The target was a PRD domain-containing protein from Pediococcus parvulus: MHFINAKGVDAESDPTDTLSMKVNRIVNAVFKEYGIKRNLNNQNYFDRLMIHLQYLVERVQNKTLDDHVLNNNIEQDFHRLYPKSYEISGKICGQLESNLKITLNENERVYFIIHIQRLIQESENVLP

The starting design was a 74-residue minibinder: MKTKKEKEKEKEFFEALAVVLESLVREAKEEGKNPKGKGYYKNFFIDELKDYLSDDGLPPSVRKQFEETLKELQ

Predicted structure:
Amino acid sequence: MHFINAKGVDAESDPTDTLSMKVNRIVNAVFKEYGIKRNLNNQNYFDRLMIHLQYLVERVQNKTLDDHVLNNNIEQDFHRLYPKSYEISGKICGQLESNLKITLNENERVYFIIHIQRLIQESENVLP
Amino acid sequence: MKTKKEKEKEKEFFEALAVVLESLVREAKEEGKNPKGKGYYKNFFIDELKDYLSDDGLPPSVRKQFEETLKELQ
């Protein structure tokens, strides 16, 4: 049972929920482009990525996103090692930066690449 | 069964991950000093480290580093 209490269920004015829907739409659109779907083989990595995205949303809302640029070349190492994961992550990060008016530092972008690589590695069984 | 080439690429992946994760954990510790965010990213990275440590392909040096980092966070 139990009905959803309309007064307490959806704070429609909650900026975090609205921003979360925008982030989810961006990520899902890119995943659809690349044929990435949540399945039994990748669900743990898929769900961890979504948790990371919720933390990103919260930091954006609280204006606590670190915008320091760390000077290292690890992002280019991942471009060389995992070009597909680099490409997919770059599209997601680029759209997040544009639509949310934020700048992700290199370590955040690399950690997205890492999440995507783990996700793709687990979902390779979805290729034709 | 991983090939020698796949094992070497995996080793490079984890070594690069170790560098990035060290920086992100440091960042998370600084954010944890914020009363609203105390422990929030710290708990996320504790879970991430435990997951990485469950991987048998984790190179020994990276495993040692992650174990030390996890101890610091807990």
């Amino acid at each position: 049972m139990h009905f959803i209490n309309a007064k307490g269920v959806d704070a429609e004015s909650d900026p975090t929920d609205t921003l979360s829907m925008k982030v989810n739409r961006i990520v899902n659109a890119v995943f659809k482009e690349y044929g990435i779907k949540r399945n039994l083989n990748n669900q743990n990595y898929f769900d961890r990525l979504m948790i990371h995205l919720q933390y990103l949303v919260e930091r954006v809302q609280n204006k606590t996103l670190d915008d320091h640029v760390l000077n290292n070349n690890i992002e280019q190492d991942f471009h060389r090692l995992y070009p597909k994961s680099y490409e997919i992550s770059g599209k997601i990060c680029g759209q997040l930066e544009s639509n949310l008016k934020i700048t992700l530092n290199e370590n955040e972008r690399v950690y997205f690449i890492i999440h995507i690589q783990r996700l793709i590695q687990e979902s390779e069984n979805v290729l034709p | 069964m991983k090939t020698k080439k796949e094992k070497e690429k995996e080793k490079e992946f984890f070594e690069a991950l170790a560098v990035v994760l060290e920086s992100l954990v440091r960042e998370a510790k600084e954010e944890g000093k914020n009363p609203k965010g105390k422990g929030y990213y710290k708990n996320f990275f504790i879970d991430e480290l435990k997951d990485y440590l469950s991987d048998d392909g984790l190179p020994p040096s990276v495993r040692k580093q992650f174990e030390e980092t996890l101890k610091e966070l807990q």

The site was mostly helical. The binder's first helix lay along a hydrophobic stretch of the target formed by Ile74, Phe78, Leu81, Tyr111 and Ile114. Its second helix met a more polar surface around target Arg48, Tyr55, Arg59 and Arg118, and both helices converged on target Tyr111. All structures and binding effects here were computed, so experiments might show something different.

My read on the first mutant, Tyr52Arg, was a large loss in predicted affinity. On the binder's second helix, Tyr52 had hydrogen-bonded to target Tyr111 and Arg118 and rested against the latter. The mutant could not be placed reliably, but a positive charge beside that arginine was plausibly unwelcome.

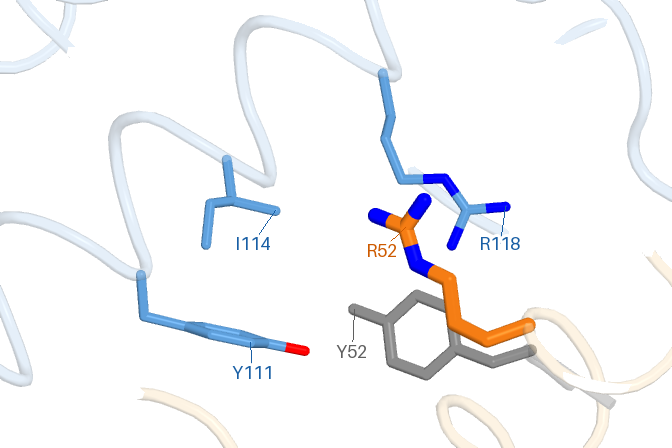
Tyr52Arg, with the old side chain in gray, the new one in orange, and target Tyr111, Ile114 and Arg118 in blue. Only one of the repeated predictions is pictured each time, with dashes for its possible hydrogen bonds; only those that persist from model to model count as bonds in the text.

After Phe45Ile, the binder was predicted to hold the target more loosely than the starting design did. The phenylalanine had reached from the second helix to target Tyr111, whereas isoleucine found no lasting partner, probably for lack of reach. A new contact between binder Arg26 and target His68 did not compensate.

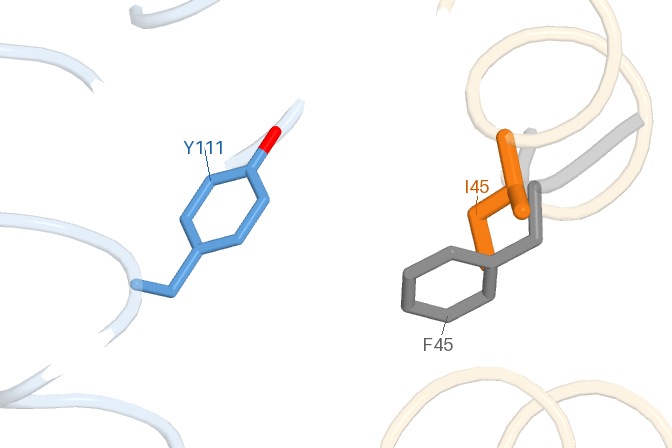
Phe45Ile beside target Tyr111.

With Leu24Val, the modelled hold on the target loosened. This first-helix leucine had sat against target Asn107 and Tyr111. No dependable structure emerged, though valine is shorter and less comfortable in a helix, and either could have mattered.

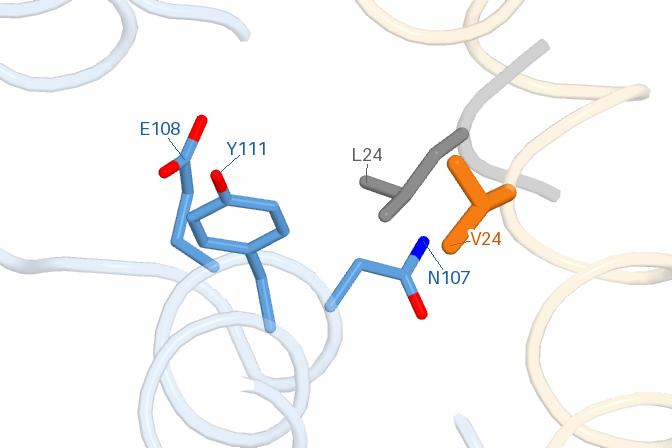
Leu24Val with target Asn107, Glu108 and Tyr111.

Owing to Ala16Tyr, the complex was predicted to weaken. The alanine's methyl group, on the first helix, had lain against target Phe78. The mutant's placement was uncertain, but I suspected that this close approach left too little room for a ring.

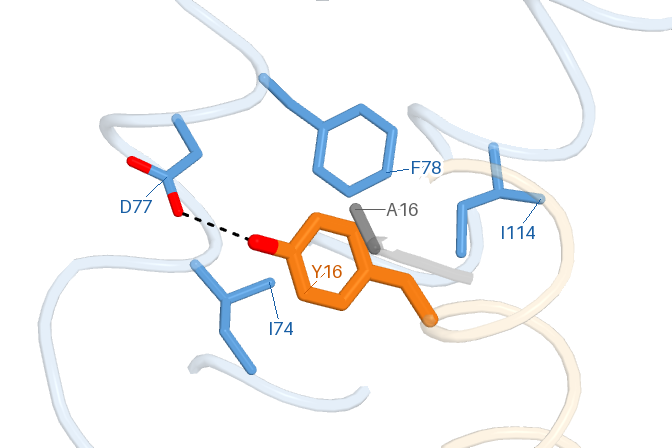
Ala16Tyr among target Ile74, Asp77, Phe78 and Ile114.

I read Lys9Glu as a loss in computed affinity. Early in the first helix, the lysine had lain along target Leu81 and Tyr82 and hydrogen-bonded to the Leu81 backbone. Glutamate made only a backbone hydrogen bond with target Tyr82, and binder Leu17 and Phe45 came off target Tyr111. Lysine's long aliphatic stem had probably supplied useful packing.

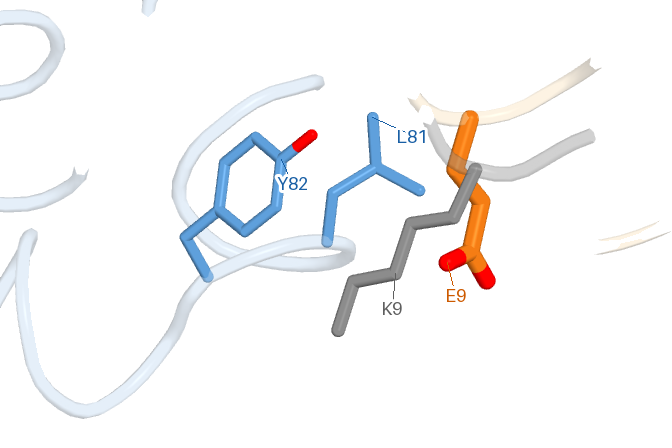
Lys9Glu next to target Leu81 and Tyr82.

After Phe13Glu, the expected grip was looser than the starting design's. The first-helix ring had nestled among target Phe78, Tyr82, Ile114 and Gln117. Glutamate kept most of those neighbours and formed a salt bridge with target Arg118, but binder Leu17 and Val20 lost some packing. The bridge apparently could not repay the cost of putting a charge in greasy surroundings.

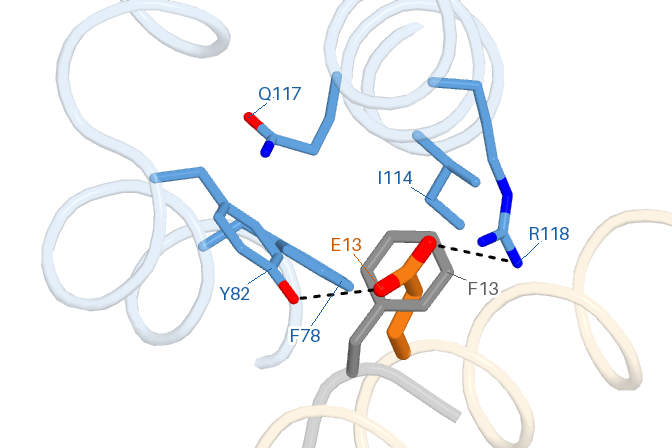
Phe13Glu with target Phe78, Tyr82, Ile114, Gln117 and Arg118.

With Val19Trp, the predicted hold loosened sharply. Valine had made a compact hydrophobic contact from the first helix to target Ile74. The indole may have been too bulky there, although there was no trustworthy model of the mutant to confirm it.

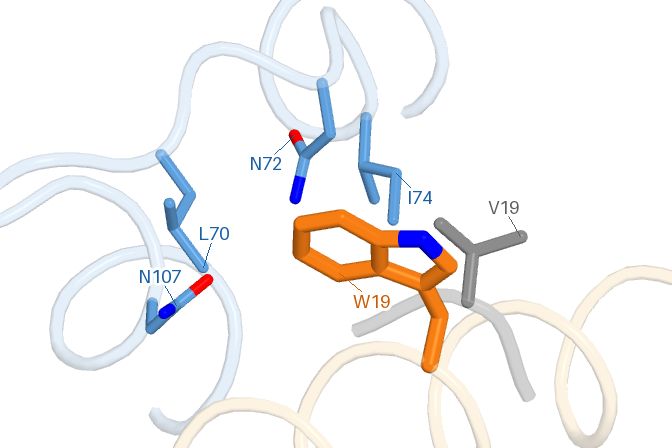
Val19Trp near target Leu70, Asn72, Ile74 and Asn107.

With Asp47Leu, the modelled complex stayed about as strong as before, and the edit was not kept. This second-helix aspartate had made a backbone hydrogen bond with target Arg48, which leucine only grazed. The position seemed to contribute little either way.

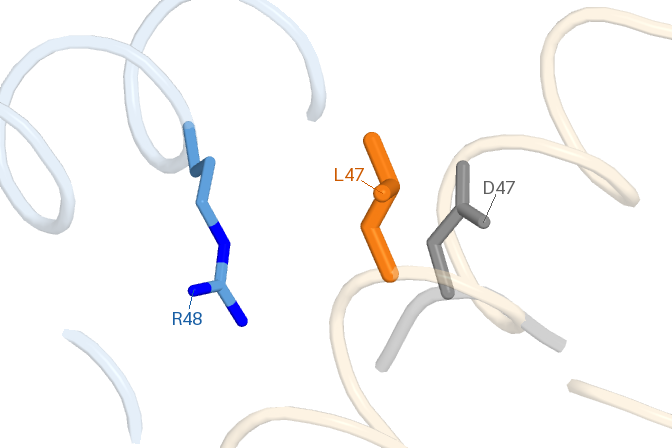
Asp47Leu beside target Arg48.

My read on Leu24Ile was a drop in predicted affinity. Isoleucine still touched target Tyr111 but exchanged Asn107 for His52. Meanwhile binder Leu17 left target Tyr111, and binder Asp51 lost its salt bridge to target Arg118. Together with the valine result, this suggested that branching next to the backbone suited the position poorly.

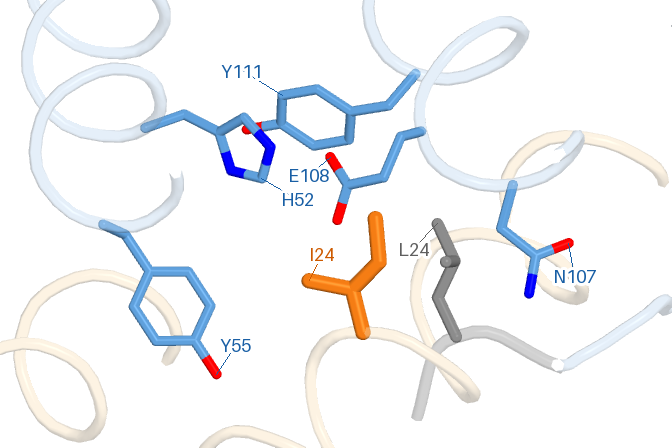
Leu24Ile among target His52, Tyr55, Asn107, Glu108 and Tyr111.

After Leu17Phe, the binder was expected to hold on more loosely than the starting design. The ring kept this first-helix position's contacts with target Tyr111 and Ile114 and added His115. However, binder Leu21 lost target Tyr111, and the salt bridge from binder Glu48 to target Arg48 broke, as though the extra bulk had unsettled the surrounding fit.

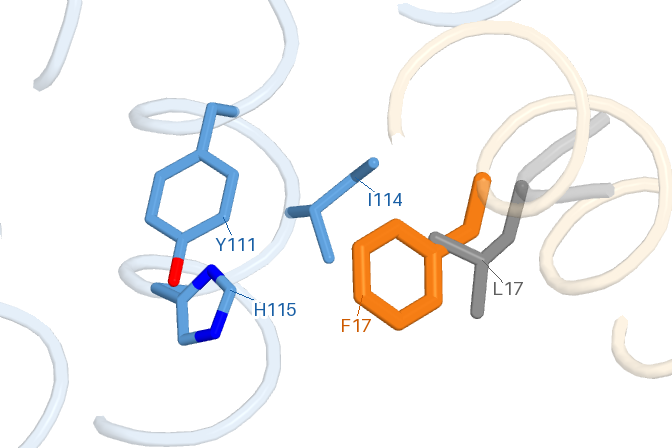
Leu17Phe with target Tyr111, Ile114 and His115.

With Glu48Gln, the computed hold slackened greatly. From the second helix, the glutamate had paired with target Arg48 and hydrogen-bonded to target Tyr111. The mutant's binding mode was unresolved, but glutamine is nearly the same shape, which pointed to the missing charge.

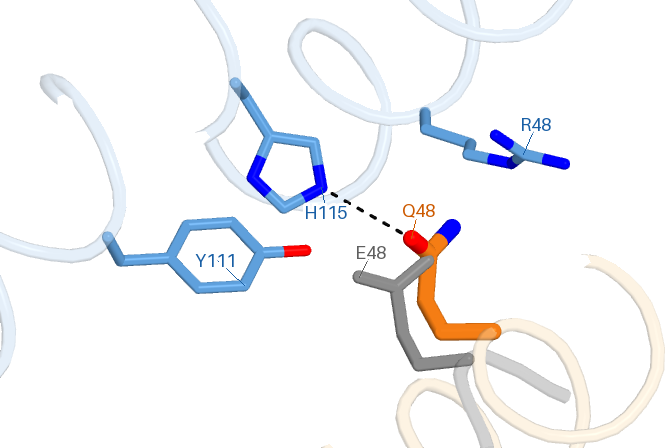
Glu48Gln near target Arg48, Tyr111 and His115.

Owing to Asp51Glu, the complex was predicted to strengthen. The second-helix aspartate had touched target Arg48 and formed a salt bridge with target Arg118; glutamate instead leaned on target Tyr45, presumably helped by its extra methylene. Binder Glu27 also gained a hydrogen bond to the backbone of target Asp66, while binder Asp47 lost its bond with target Arg48. This mutant became the best design so far.

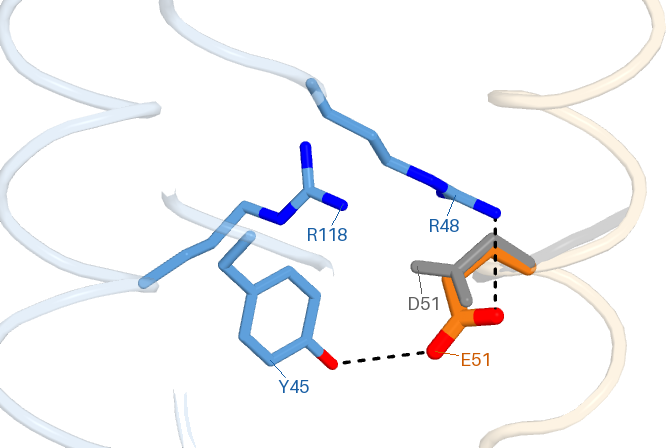
Asp51Glu with target Tyr45, Arg48 and Arg118.

I read Gly57Asp, added on top of Asp51Glu, as a gain in predicted affinity. Neither residue at this loop position steadily touched the target, and binder Phe13 and Tyr41 lost contact with target Gln117 and His52, respectively. The contacts therefore did not explain the gain, though replacing glycine may have steadied the loop. Both edits were carried forward.

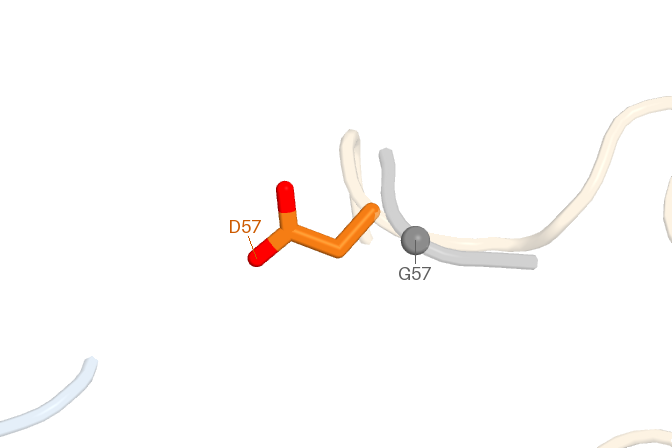
Gly57Asp, with no target residue close enough to be drawn.

After Tyr52Glu, the modelled binder held on far more loosely than the best design so far. Glutamate formed a salt bridge with target Arg118 but gave up the ring's packing there and the hydrogen bond to target Tyr111. Binder Glu48 lost the bridge it had by then made to that arginine, and binder Leu17 and Leu21 left target Tyr111. Since both charges had fared badly here, the tyrosine itself seemed to matter.

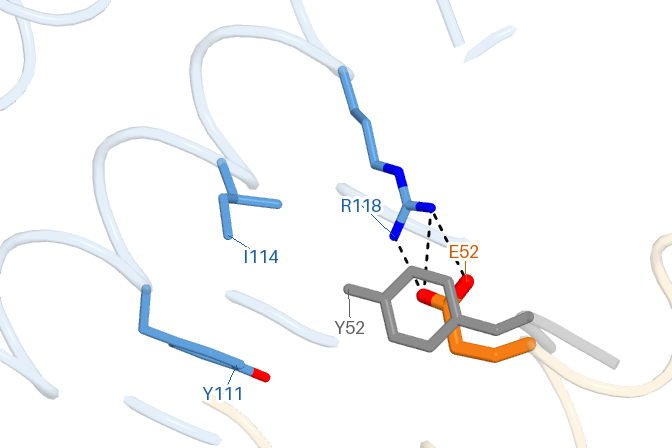
Tyr52Glu beside target Tyr111, Ile114 and Arg118.

With Tyr40Arg, the predicted hold loosened severely. Like the tyrosine on the second helix, arginine lay against target Tyr55, and it added a salt bridge to target Glu58. Farther off, binder Tyr52 lost its hydrogen bond to target Tyr111. That loss, or the missing contact between two aromatic rings, may have outweighed the new ion pair.

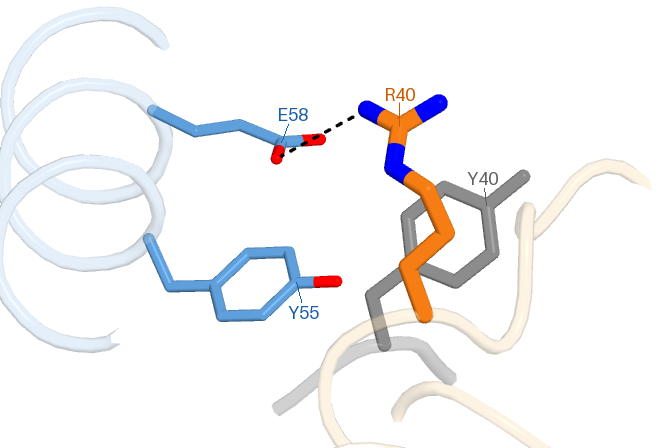
Tyr40Arg with target Tyr55 and Glu58.

Owing to Tyr41Gln, the computed complex weakened greatly. In the best design so far, this second-helix tyrosine lay against target Arg59 and hydrogen-bonded to both it and target Glu108. Glutamine, although polar, made no persistent contact, probably being too short and flexible to stand in.

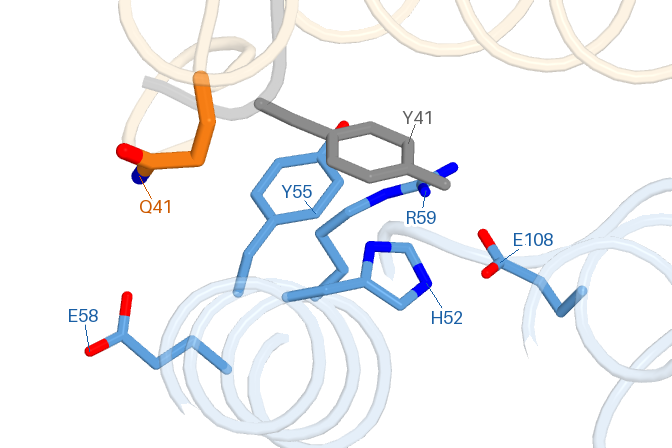
Tyr41Gln among target His52, Tyr55, Glu58, Arg59 and Glu108.

My read on Tyr41Phe was a steep fall in predicted affinity. The mutant gave no reliable arrangement to inspect, but only the hydroxyl had been removed. That implicated the hydrogen bonds to target Arg59 and Glu108, which a bare ring could not supply.

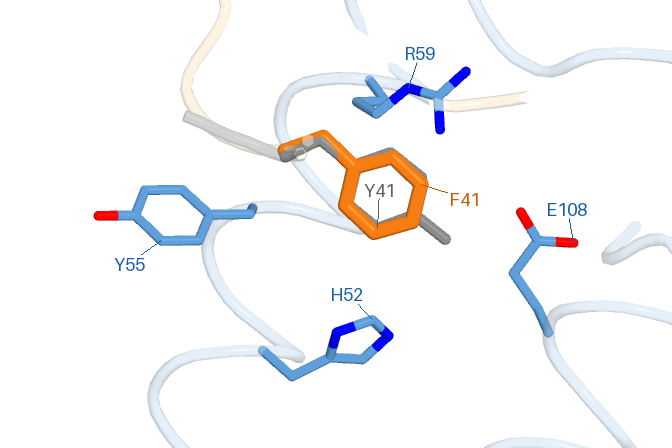
Tyr41Phe near target His52, Tyr55, Arg59 and Glu108.

After Leu24Phe, the expected grip was much looser than that of the best design so far. Phenylalanine kept leucine's contacts with target Asn107, Glu108 and Tyr111 and reached His52 as well. Yet binder Leu17 lost target Tyr111, binder Val20 lost target Asn107, and binder Glu48 lost its bridge to target Arg48. I inferred that the ring crowded a spot better shaped for leucine.

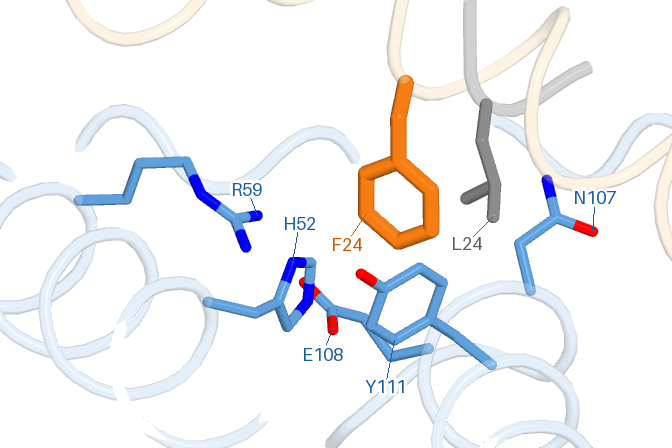
Leu24Phe with target His52, Arg59, Asn107, Glu108 and Tyr111.

The best design overall carried Asp51Glu and Gly57Asp, had a confidently modelled interface, and was predicted to bind far better than the start: MKTKKEKEKEKEFFEALAVVLESLVREAKEEGKNPKGKGYYKNFFIDELKEYLSDDDLPPSVRKQFEETLKELQ

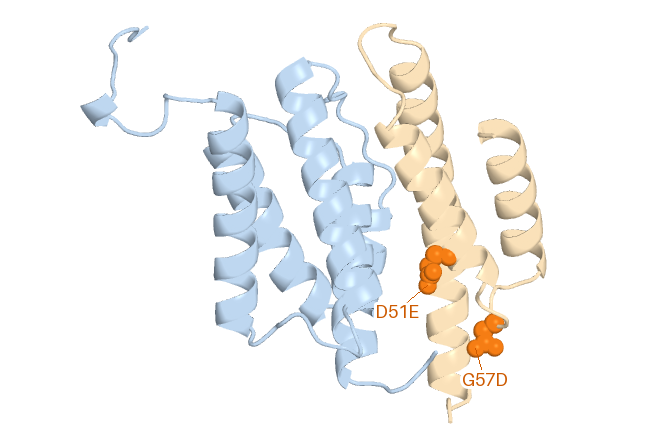
The final complex, with the target in pale blue, the binder in pale orange, and the Asp51Glu and Gly57Asp side chains as orange spheres.

Taken together, the predictions favored a closely fitted hydrophobic face on the binder's first helix: aromatic Phe13, small Ala16, compact Val19, and leucines at 17 and 24, with Lys9 lying along target Leu81 and Tyr82. On the second helix they favored rings at 40 and 45, tyrosines able to hydrogen-bond at 41 and 52, and a negative charge at 48 facing target Arg48. The gains came from a longer acid at binder position 51 and an aspartate in the loop at 57.

They argued against enlarging the first helix's snug side chains, putting beta-branched residues at 24, or trading interface rings for charges, even when a salt bridge resulted. Many of the poorer mutants gained contacts while losing others on target Tyr111, so the predictions favored keeping both binder helices settled around that ring.